A surface crowded with arginines, threonines and glycines poses an awkward problem: there is little grease to bury, and polar groups stripped of water need new partners. That was the site here, on an HTH merR-type domain-containing protein from Pseudomonadota. All structures and effects came from computation rather than experiment.

The target sequence: MLPNYLKIGGVAEVLNTTVRTIRYYEEEGLLVPHRTDGGTRLYSKQHIDRLKAILHLADNGFSLEVIGLLGNTRKTCTTGDESSKRVSVIIDNAITDIKEQIAGLDMLKVELLAAKKLVKKCNGCTNTPSSHDCPDCPININLKRIEILNLVWE

The starting 74-residue minibinder: MLSRENELFLIFAEELIERGLIPDNIEDPLDFAYDFMKDNPEVFDSVDIDEFDEEVREFVKREKPYFKELKRRR

Here is the predicted structure of the unmutated complex.
């Protein structure tokens, strides 16, 4: 009786992912499923939960290297104390990285809001859109201050 | 329910079975087909993609370079 195991199609369905993605993480050494005598992969709940954690991190921008450190470091340790210390460092670094990413995204949001405010000053404008024909418009004089506008303007 | 990408993978595997390119007594066609295509990407050259529905044809066009690249790296 195999009610606690899923085949690869079932795993892909439950986790809303693809066979390709599941096989990728297996090839990278992050997942080692069980096999039937015929060679078919069988995934336990533990395999599925591990894959779910991998997908969660990957979806949030973590590299394969960081995911690998999180997934494989404990098994290289000889005591729970060693594991706790080494994994805590990996988690702390991951938290630091995500904090920096959040800060960068917040700064980008502020810049986009400022850019939008300036772009709205062109509402109703009948000039041909070019830096050549609008040398003194609010957007043109703010290009150094609001970097994103250099992509929009020109 | 399988995503459409995984369904297309299974549909293609069943087409290979129908054409006799892989056995029809396989325990899990989806699992087997992935390994088979990984190991034998030339199978994509053995089928006339014009024989497939448009959606399956687009799947084949997308998957062929992926599996050929995987074998080339071995």
């Amino acid at each position: 009786m195999l009610p606690n195991y899923l085949k690869i199609g079932g795993v892909a369905e439950v986790l809303n992912t693809t066979v390709r993605t599941i096989r990728y993480y297996e090839e990278e050494g992050l997942l080692v499923p069980h096999r039937t005598d015929g060679g078919t992969r069988l995934y336990s709940k533990q395999h599925i939960d591990r894959l779910k954690a991998i997908l969660h991190l990957a979806d949030n921008g973590f590299s394969l290297e960081v995911i690998g450190l999180l997934g494989n470091t404990r098994k290289t340790c000889t005591t729970g104390d060693e594991s706790s210390k080494r994994v805590s460092v990996i988690i702390d670094n991951a938290i630091t990285d995500i904090k920096e990413q959040i800060a960068g995204l917040d700064m980008l949001k502020v810049e986009l809001l400022a850019a939008k405010k300036l772009v709205k000053k062109c509402n109703g404008c009948t000039n041909t859109p070019s830096s050549h024909d609008c040398p003194d418009c609010p957007i043109n004089i703010n290009l150094k201050r609001i970097e994103i506008l250099n992509l929009v303007w020109e | 329910m399988l995503s459409r990408e995984n369904e297309l993978f299974l549909i293609f595997a069943e087409e290979l079975i129908e054409r006799g390119l892989i056995p029809d007594n396989i325990e899990d066609p989806l699992d087997f087909a992935y390994d088979f295509m990984k190991d034998n990407p030339e199978v994509f050259d053995s089928v006339d993609i014009d024989e497939f529905d448009e959606e399956v044809r687009e799947f084949v066009k997308r998957e062929k370079p992926y599996f050929k690249e995987l074998k080339r790296r071995r």

Each design was built on the template, meaning the best design up to that point, and compared with it. Mutated residues always belong to the binder, and the residues they touched belong to the target.

The first design changed asparagine 6 to glutamate and leucine 30 to tyrosine. Asn6 had hydrogen-bonded to the backbone of Thr17 and Val19, and Leu30 had rested against Val19. The predicted binding verdict was strongly unfavorable, with no reliable pose. Larger, more polar side chains may have fitted poorly around that valine.

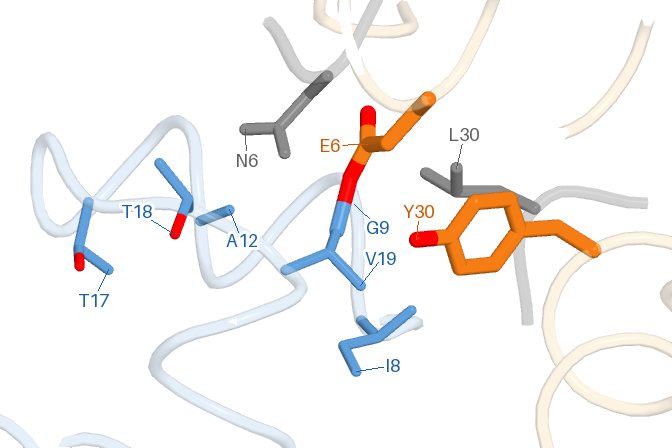
Asparagine 6 to glutamate and leucine 30 to tyrosine near target Thr17 and Val19, with old side chains gray, new ones orange and target residues blue. Here and below, any dashes link polar atoms that lie close in one sampled model; the text goes by what most predictions agree on, which may be fewer bonds.

Next came leucine 2 to phenylalanine and tyrosine 66 to arginine. Leu2 had contacted Gly9 and Glu13, while Tyr66 lay against Arg20. Predicted binding went down. Phe2 only grazed Asn16 and Thr17, and Arg66 put a positive charge beside Arg20, a plausible source of repulsion.

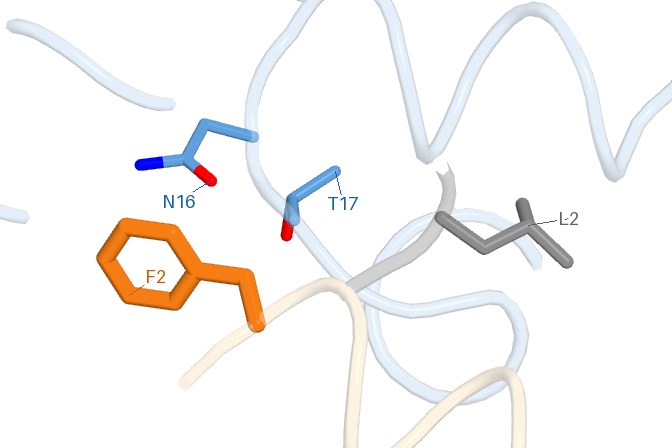
Leucine 2 to phenylalanine near target Asn16 and Thr17, with the old binder overlaid on the new pose.

Tyrosine 34 to aspartate was paired with tyrosine 66 to tryptophan. Tyr34 had covered Val19 and Arg23, and Tyr66 had touched Arg20. The modelled interaction suffered badly, and no dependable complex emerged. Aspartate probably could not replace a ring's broad contact, though the tryptophan may also have mattered.

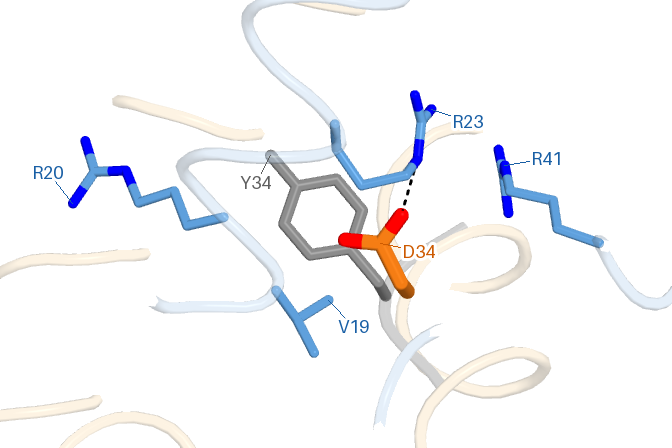
Tyrosine 34 to aspartate near target Val19, Arg20 and Arg23.

Another design took serine 3 to asparagine and phenylalanine 52 to leucine. Ser3 had just brushed Thr17 and Thr18, and Phe52 had no lasting target contact. Predicted affinity rose, making this the template. Asn3 hydrogen-bonded to the Thr17 backbone, presumably helped by its longer reach. Leu52 stayed off the interface, although an indirect contribution remained possible.

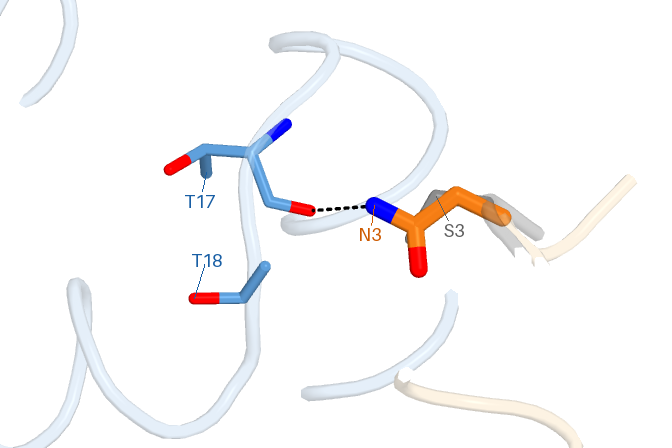
Serine 3 to asparagine beside target Thr17 and Thr18.

Aspartate 28 to glutamate, aspartate 31 to threonine and tyrosine 66 to phenylalanine followed. Asp28 had touched Lys7 and Thr40, and Tyr66 had touched Arg20. Asp31 had contacted Ile8 and Thr40 and held Arg41 by both a salt bridge and a backbone hydrogen bond. In silico, this looked like a major downgrade, without a credible pose. Threonine cannot form that salt bridge, which may have been part of the cost.

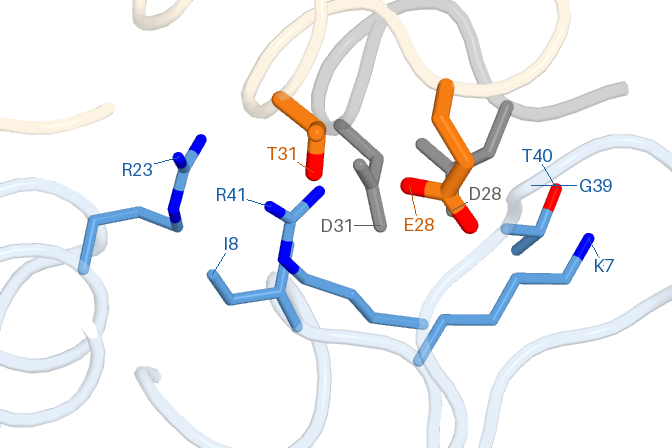
Aspartate 31 to threonine and aspartate 28 to glutamate near target Lys7, Thr40 and Arg41.

Aspartate 31 to serine was then combined with lysine 38 to tyrosine. Asp31 had gripped Arg41, while Lys38 had paired with the target's Glu27 despite sitting near Arg23. This sequence was predicted to bind far more loosely and had no trustworthy pose. Removing two charge pairs at once was a likely cause.

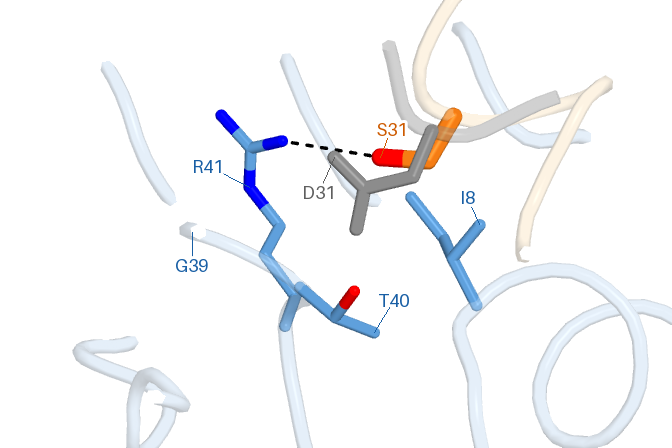
Aspartate 31 to serine near target Ile8, Thr40 and Arg41.

The next mutations were asparagine 3 to glutamate, glutamate 27 to arginine and tyrosine 66 to isoleucine. Asn3 had bonded to the Thr17 backbone, the binder's Glu27 to Thr36 and Thr40, and Tyr66 had leaned on Arg20. The computed verdict was heavily unfavorable. Ile66 still touched Arg20, but Glu3 sat near Glu13, and Arg27 near Arg35 and Arg41. Like charges had apparently replaced hydrogen bonds at both ends of the site.

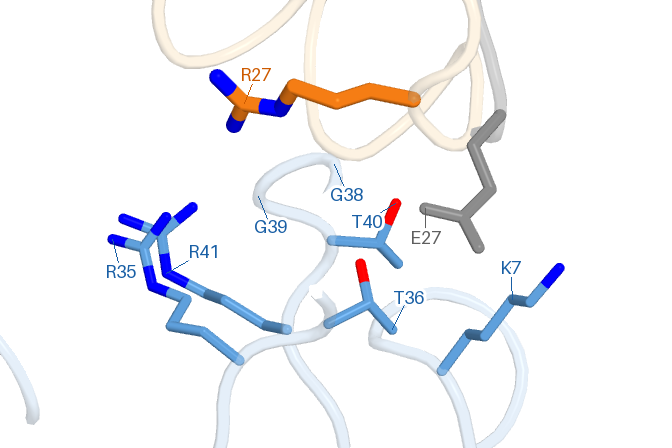
Glutamate 27 to arginine near target Arg35, Thr36, Thr40 and Arg41.

Leucine 2 to phenylalanine returned alongside asparagine 6 to threonine and aspartate 31 to tyrosine. Leu2 had touched Gly9, Asn6 had bonded to the Thr17 and Val19 backbone, and Asp31 had paired with Arg41. Predicted binding went up, and all three mutations entered the template. Phe2 stayed on Gly9, and Thr6 made only light contacts. Tyr31 lay against Ile8, Arg23 and Arg41 and hydrogen-bonded to Glu26. The binder's Asn3 gained hydrogen bonds to Ala12 and Glu13, and its Phe9 reached Val19. These gains perhaps outweighed the lost polar contacts.

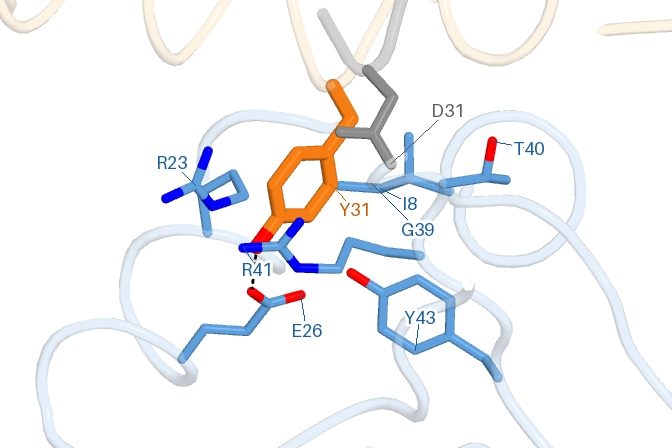
Aspartate 31 to tyrosine among target Ile8, Arg23, Glu26 and Arg41.

Threonine 6 to asparagine was tried with phenylalanine 32 to tyrosine and serine 46 to glutamate. Thr6 had skimmed Gly9, Ala12, Thr17 and Val19, while the other two had no steady target partner. The predicted interaction suffered severely, leaving no reliable pose. Asn6 had served in earlier templates, so the contacts offered no clear explanation.

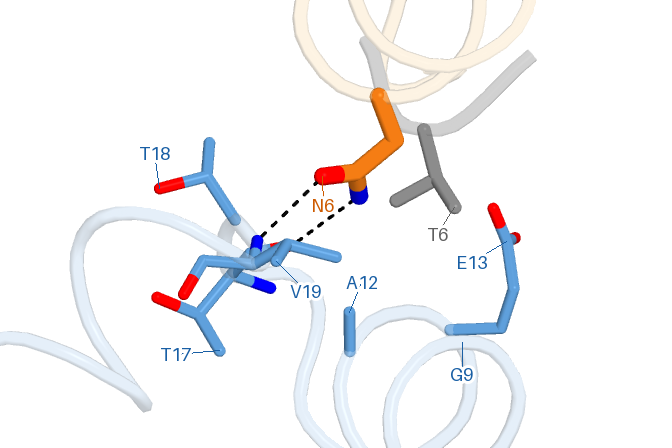
Threonine 6 to asparagine near target Thr17, Thr18 and Val19.

Then came aspartate 28 to glutamate, tyrosine 31 to phenylalanine and glutamate 63 to arginine. Asp28 had bonded to the Arg41 backbone, Tyr31 to Glu26, and Glu63 had formed a salt bridge with Arg20. Computed affinity fell sharply, and the pose was uncertain. Phenylalanine lacks the hydroxyl for Glu26, and Arg63 would be expected to repel Arg20.

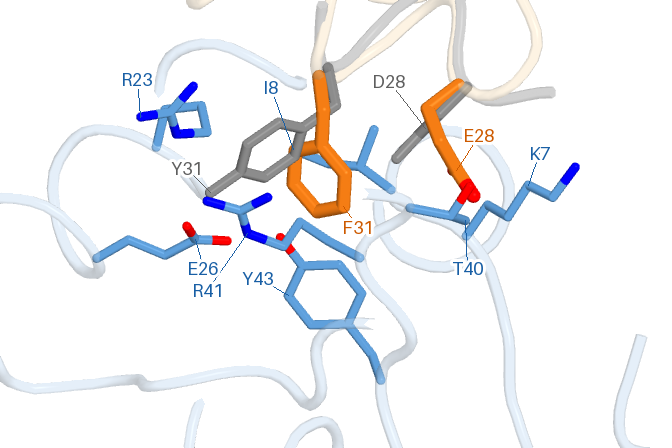
Tyrosine 31 to phenylalanine and aspartate 28 to glutamate, overlaid on the earlier pose near target Glu26, Thr40 and Arg41.

Tyrosine 31 to aspartate went in with tyrosine 34 to glutamine. The first ring had reached Ile8, Arg23, Glu26 and Arg41, and the second had spanned Val19, Arg20 and Arg23. The calculation pointed to a large downgrade, with no convincing complex. Since Asp31 had been accommodated before, losing the Tyr34 ring was the stronger suspect.

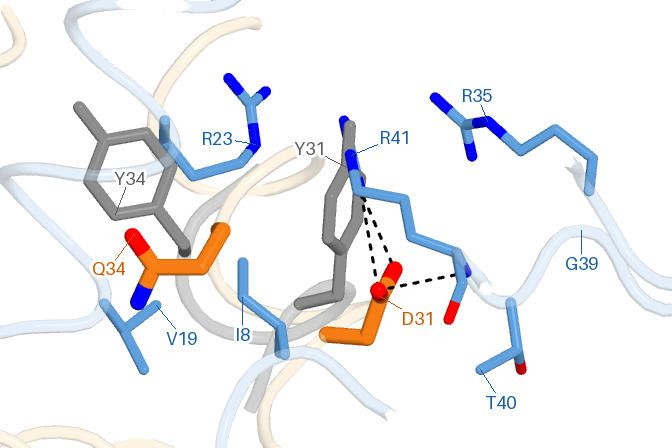
Tyrosine 31 to aspartate and tyrosine 34 to glutamine near target Val19, Arg23 and Arg41.

At the N-terminus, one design changed phenylalanine 2 to asparagine and asparagine 3 to arginine. Phe2 had sat on Gly9, and Asn3 had hydrogen-bonded to Ala12, Glu13 and Thr17. Modelled binding was much looser, and no pose could be trusted. Asparagine offers less nonpolar cover for a glycine, and arginine was probably too long for those close backbone bonds.

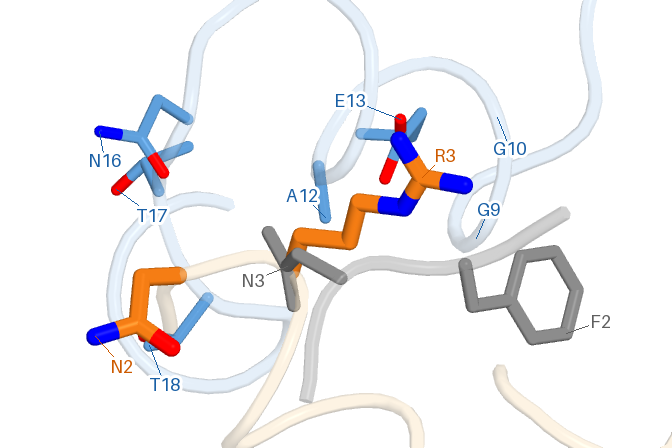
Phenylalanine 2 to asparagine and asparagine 3 to arginine, overlaid on the earlier pose near target Gly9, Ala12 and Thr17.

Glutamate 27 to aspartate, leucine 30 to lysine and lysine 38 to leucine came together. The binder's Glu27 had bonded to Lys7 and Thr40, Leu30 had touched Val19, and Lys38 had paired with the target's Glu27. The predicted verdict was very unfavorable, with the complex poorly defined. A shortened acid, a charge beside valine and a lost salt bridge could each have contributed.

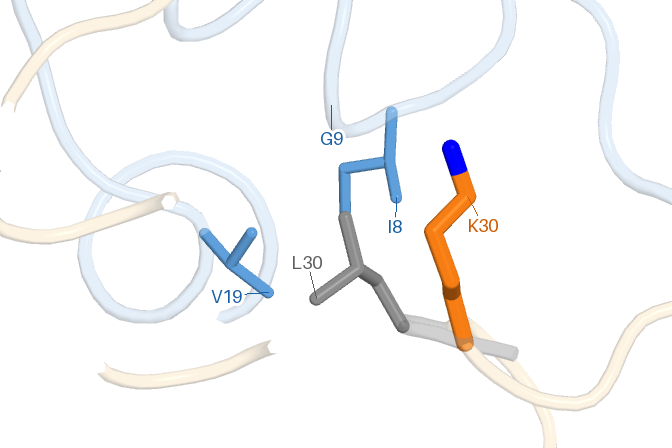
Leucine 30 to lysine, overlaid on the earlier pose near target Ile8 and Val19.

Tyrosine 31 to aspartate was also tested with methionine 37 to leucine and phenylalanine 59 to tyrosine. Tyr31 had bonded to Glu26 and lain against Arg23 and Arg41, while neither of the others touched the target consistently. Predicted binding went up, and this became the template. Asp31 recovered its salt bridge and backbone bond with Arg41, and the binder's Glu27 regained Thr36. That network may have helped, but Leu37 and Tyr59, still off the interface, could have acted through the fold.

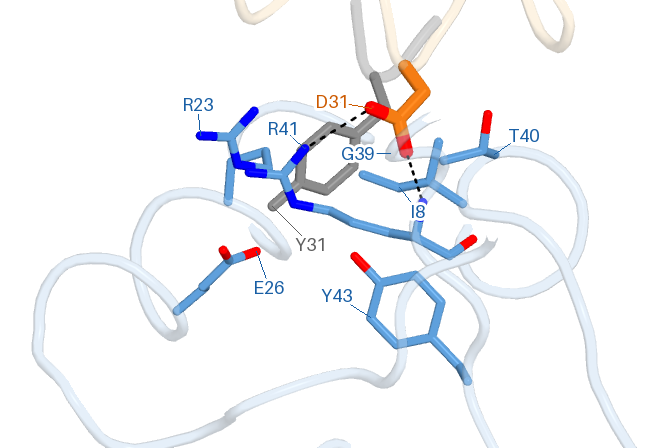
Tyrosine 31 to aspartate near target Glu26, Thr40 and Arg41.

Phenylalanine 9 to tryptophan accompanied glutamate 27 to isoleucine and lysine 38 to glutamine. Phe9 had touched Val19, the binder's Glu27 had bonded to Thr36 and Thr40, and Lys38 had paired with the target's Glu27. The computed interaction suffered greatly. Trp9 kept Val19, and Gln38 hydrogen-bonded to the target's Arg23 and Glu27, but Ile27 scarcely reached Lys7. Abandoning both threonine hydroxyls seemed the likeliest cost.

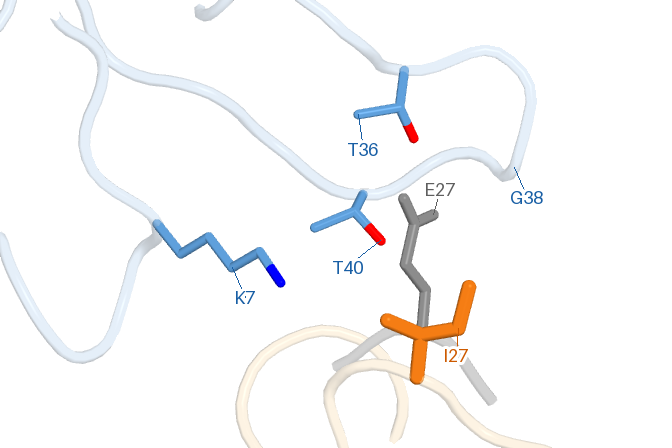
Glutamate 27 to isoleucine near target Lys7, Thr36 and Thr40.

A further design combined phenylalanine 2 to methionine, aspartate 31 to serine and serine 46 to glutamate. Phe2 had covered Gly9, Asp31 had held Arg41, and Ser46 had no regular target contact. Predicted affinity fell steeply. Met2 bonded to Glu13 through its backbone, Glu46 found no partner, and the binder's Glu27 lost Thr36. Ser31 hydrogen-bonded to Arg41, but presumably offered neither aspartate's charge nor tyrosine's surface.

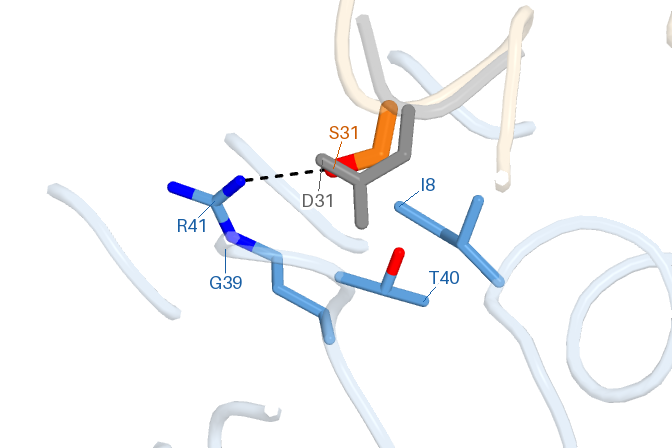
Aspartate 31 to serine beside target Thr40 and Arg41.

Asparagine 3 to glutamine was joined by glutamate 27 to glutamine and aspartate 28 to glycine. Asn3 had bonded to Ala12, Glu13 and Thr17, the binder's Glu27 to Thr36 and Thr40, and Asp28 had touched Lys7. On the computer, this looked like a severe downgrade, lacking a dependable pose. Removing two acids near Lys7 and Arg41 probably weakened the attraction, and glycine may have loosened the loop.

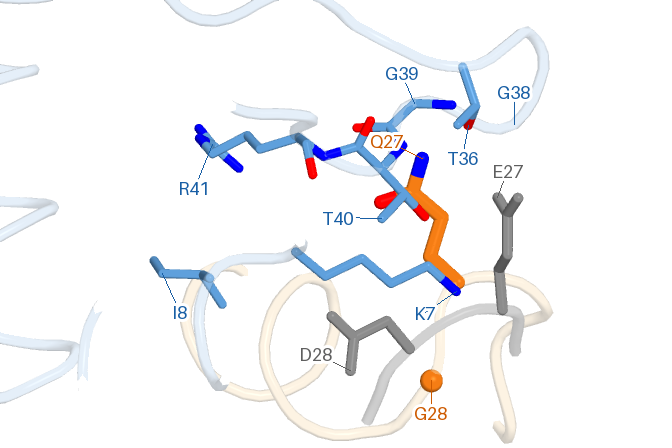
Glutamate 27 to glutamine and aspartate 28 to glycine, overlaid on the earlier pose near target Lys7, Thr36 and Thr40.

Glutamate 27 to alanine was made with aspartate 28 to glutamate and tyrosine 34 to leucine. The old residues had contacted, respectively, the two threonines, Lys7, and the Val19, Arg20 and Arg23 patch. This sequence was expected to bind far more weakly, with no credible pose. Alanine's side chain cannot hydrogen-bond, and leucine likely covered the arginines less well than a ring.

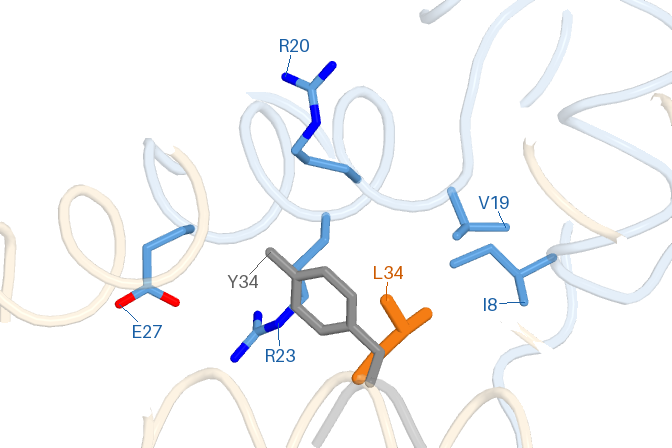
Tyrosine 34 to leucine near target Val19, Arg20 and Arg23.

The best design overall was the template that introduced Leu37 and Tyr59. It also carried Phe2, Asn3, Thr6 and Leu52, with position 31 back at aspartate. Its interface was modelled with confidence, and it was predicted to bind far better than the start.

Its sequence: MFNRETELFLIFAEELIERGLIPDNIEDPLDFAYDFLKDNPEVFDSVDIDELDEEVREYVKREKPYFKELKRRR

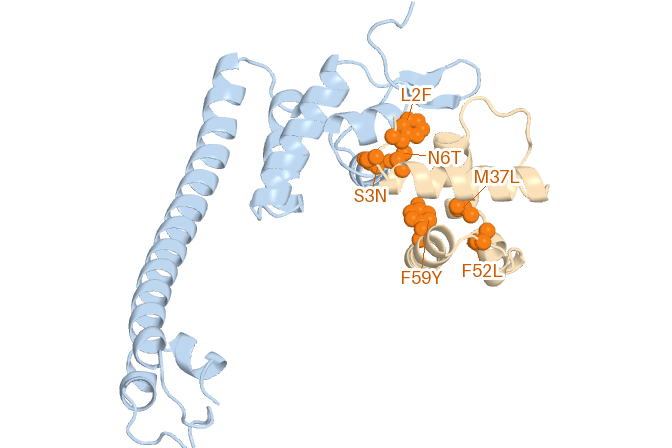
The final complex, with the target pale blue, the binder pale orange and side chains that differ from the start as orange spheres.

Because mutations always came in groups, individual preferences remained inferences. The predictions favored acids facing the target's polar, positive groups: binder Glu27 for Thr36 and Thr40, Asp28 by Lys7, Asp35 for Arg23 and Arg41, and Glu63 for Arg20. Position 31 suited aspartate paired with Arg41, or alternatively tyrosine reaching Glu26. Binder Lys38 supplied the opposite charge for the target's Glu27.

They also favored binder rings over the target's exposed carbon, with Tyr34 across Val19, Arg20 and Arg23, Tyr66 on Arg20, Phe9 on Val19 and Phe2 on Gly9. A compact amide at binder position 3 served the backbone of target Ala12 and Thr17. The things to avoid were new positive charges near the target's arginines, an acid near its Glu13, small hydroxyl side chains at binder position 31, polar replacements for binder Leu30, and giving up the binder's Glu27 or Tyr34.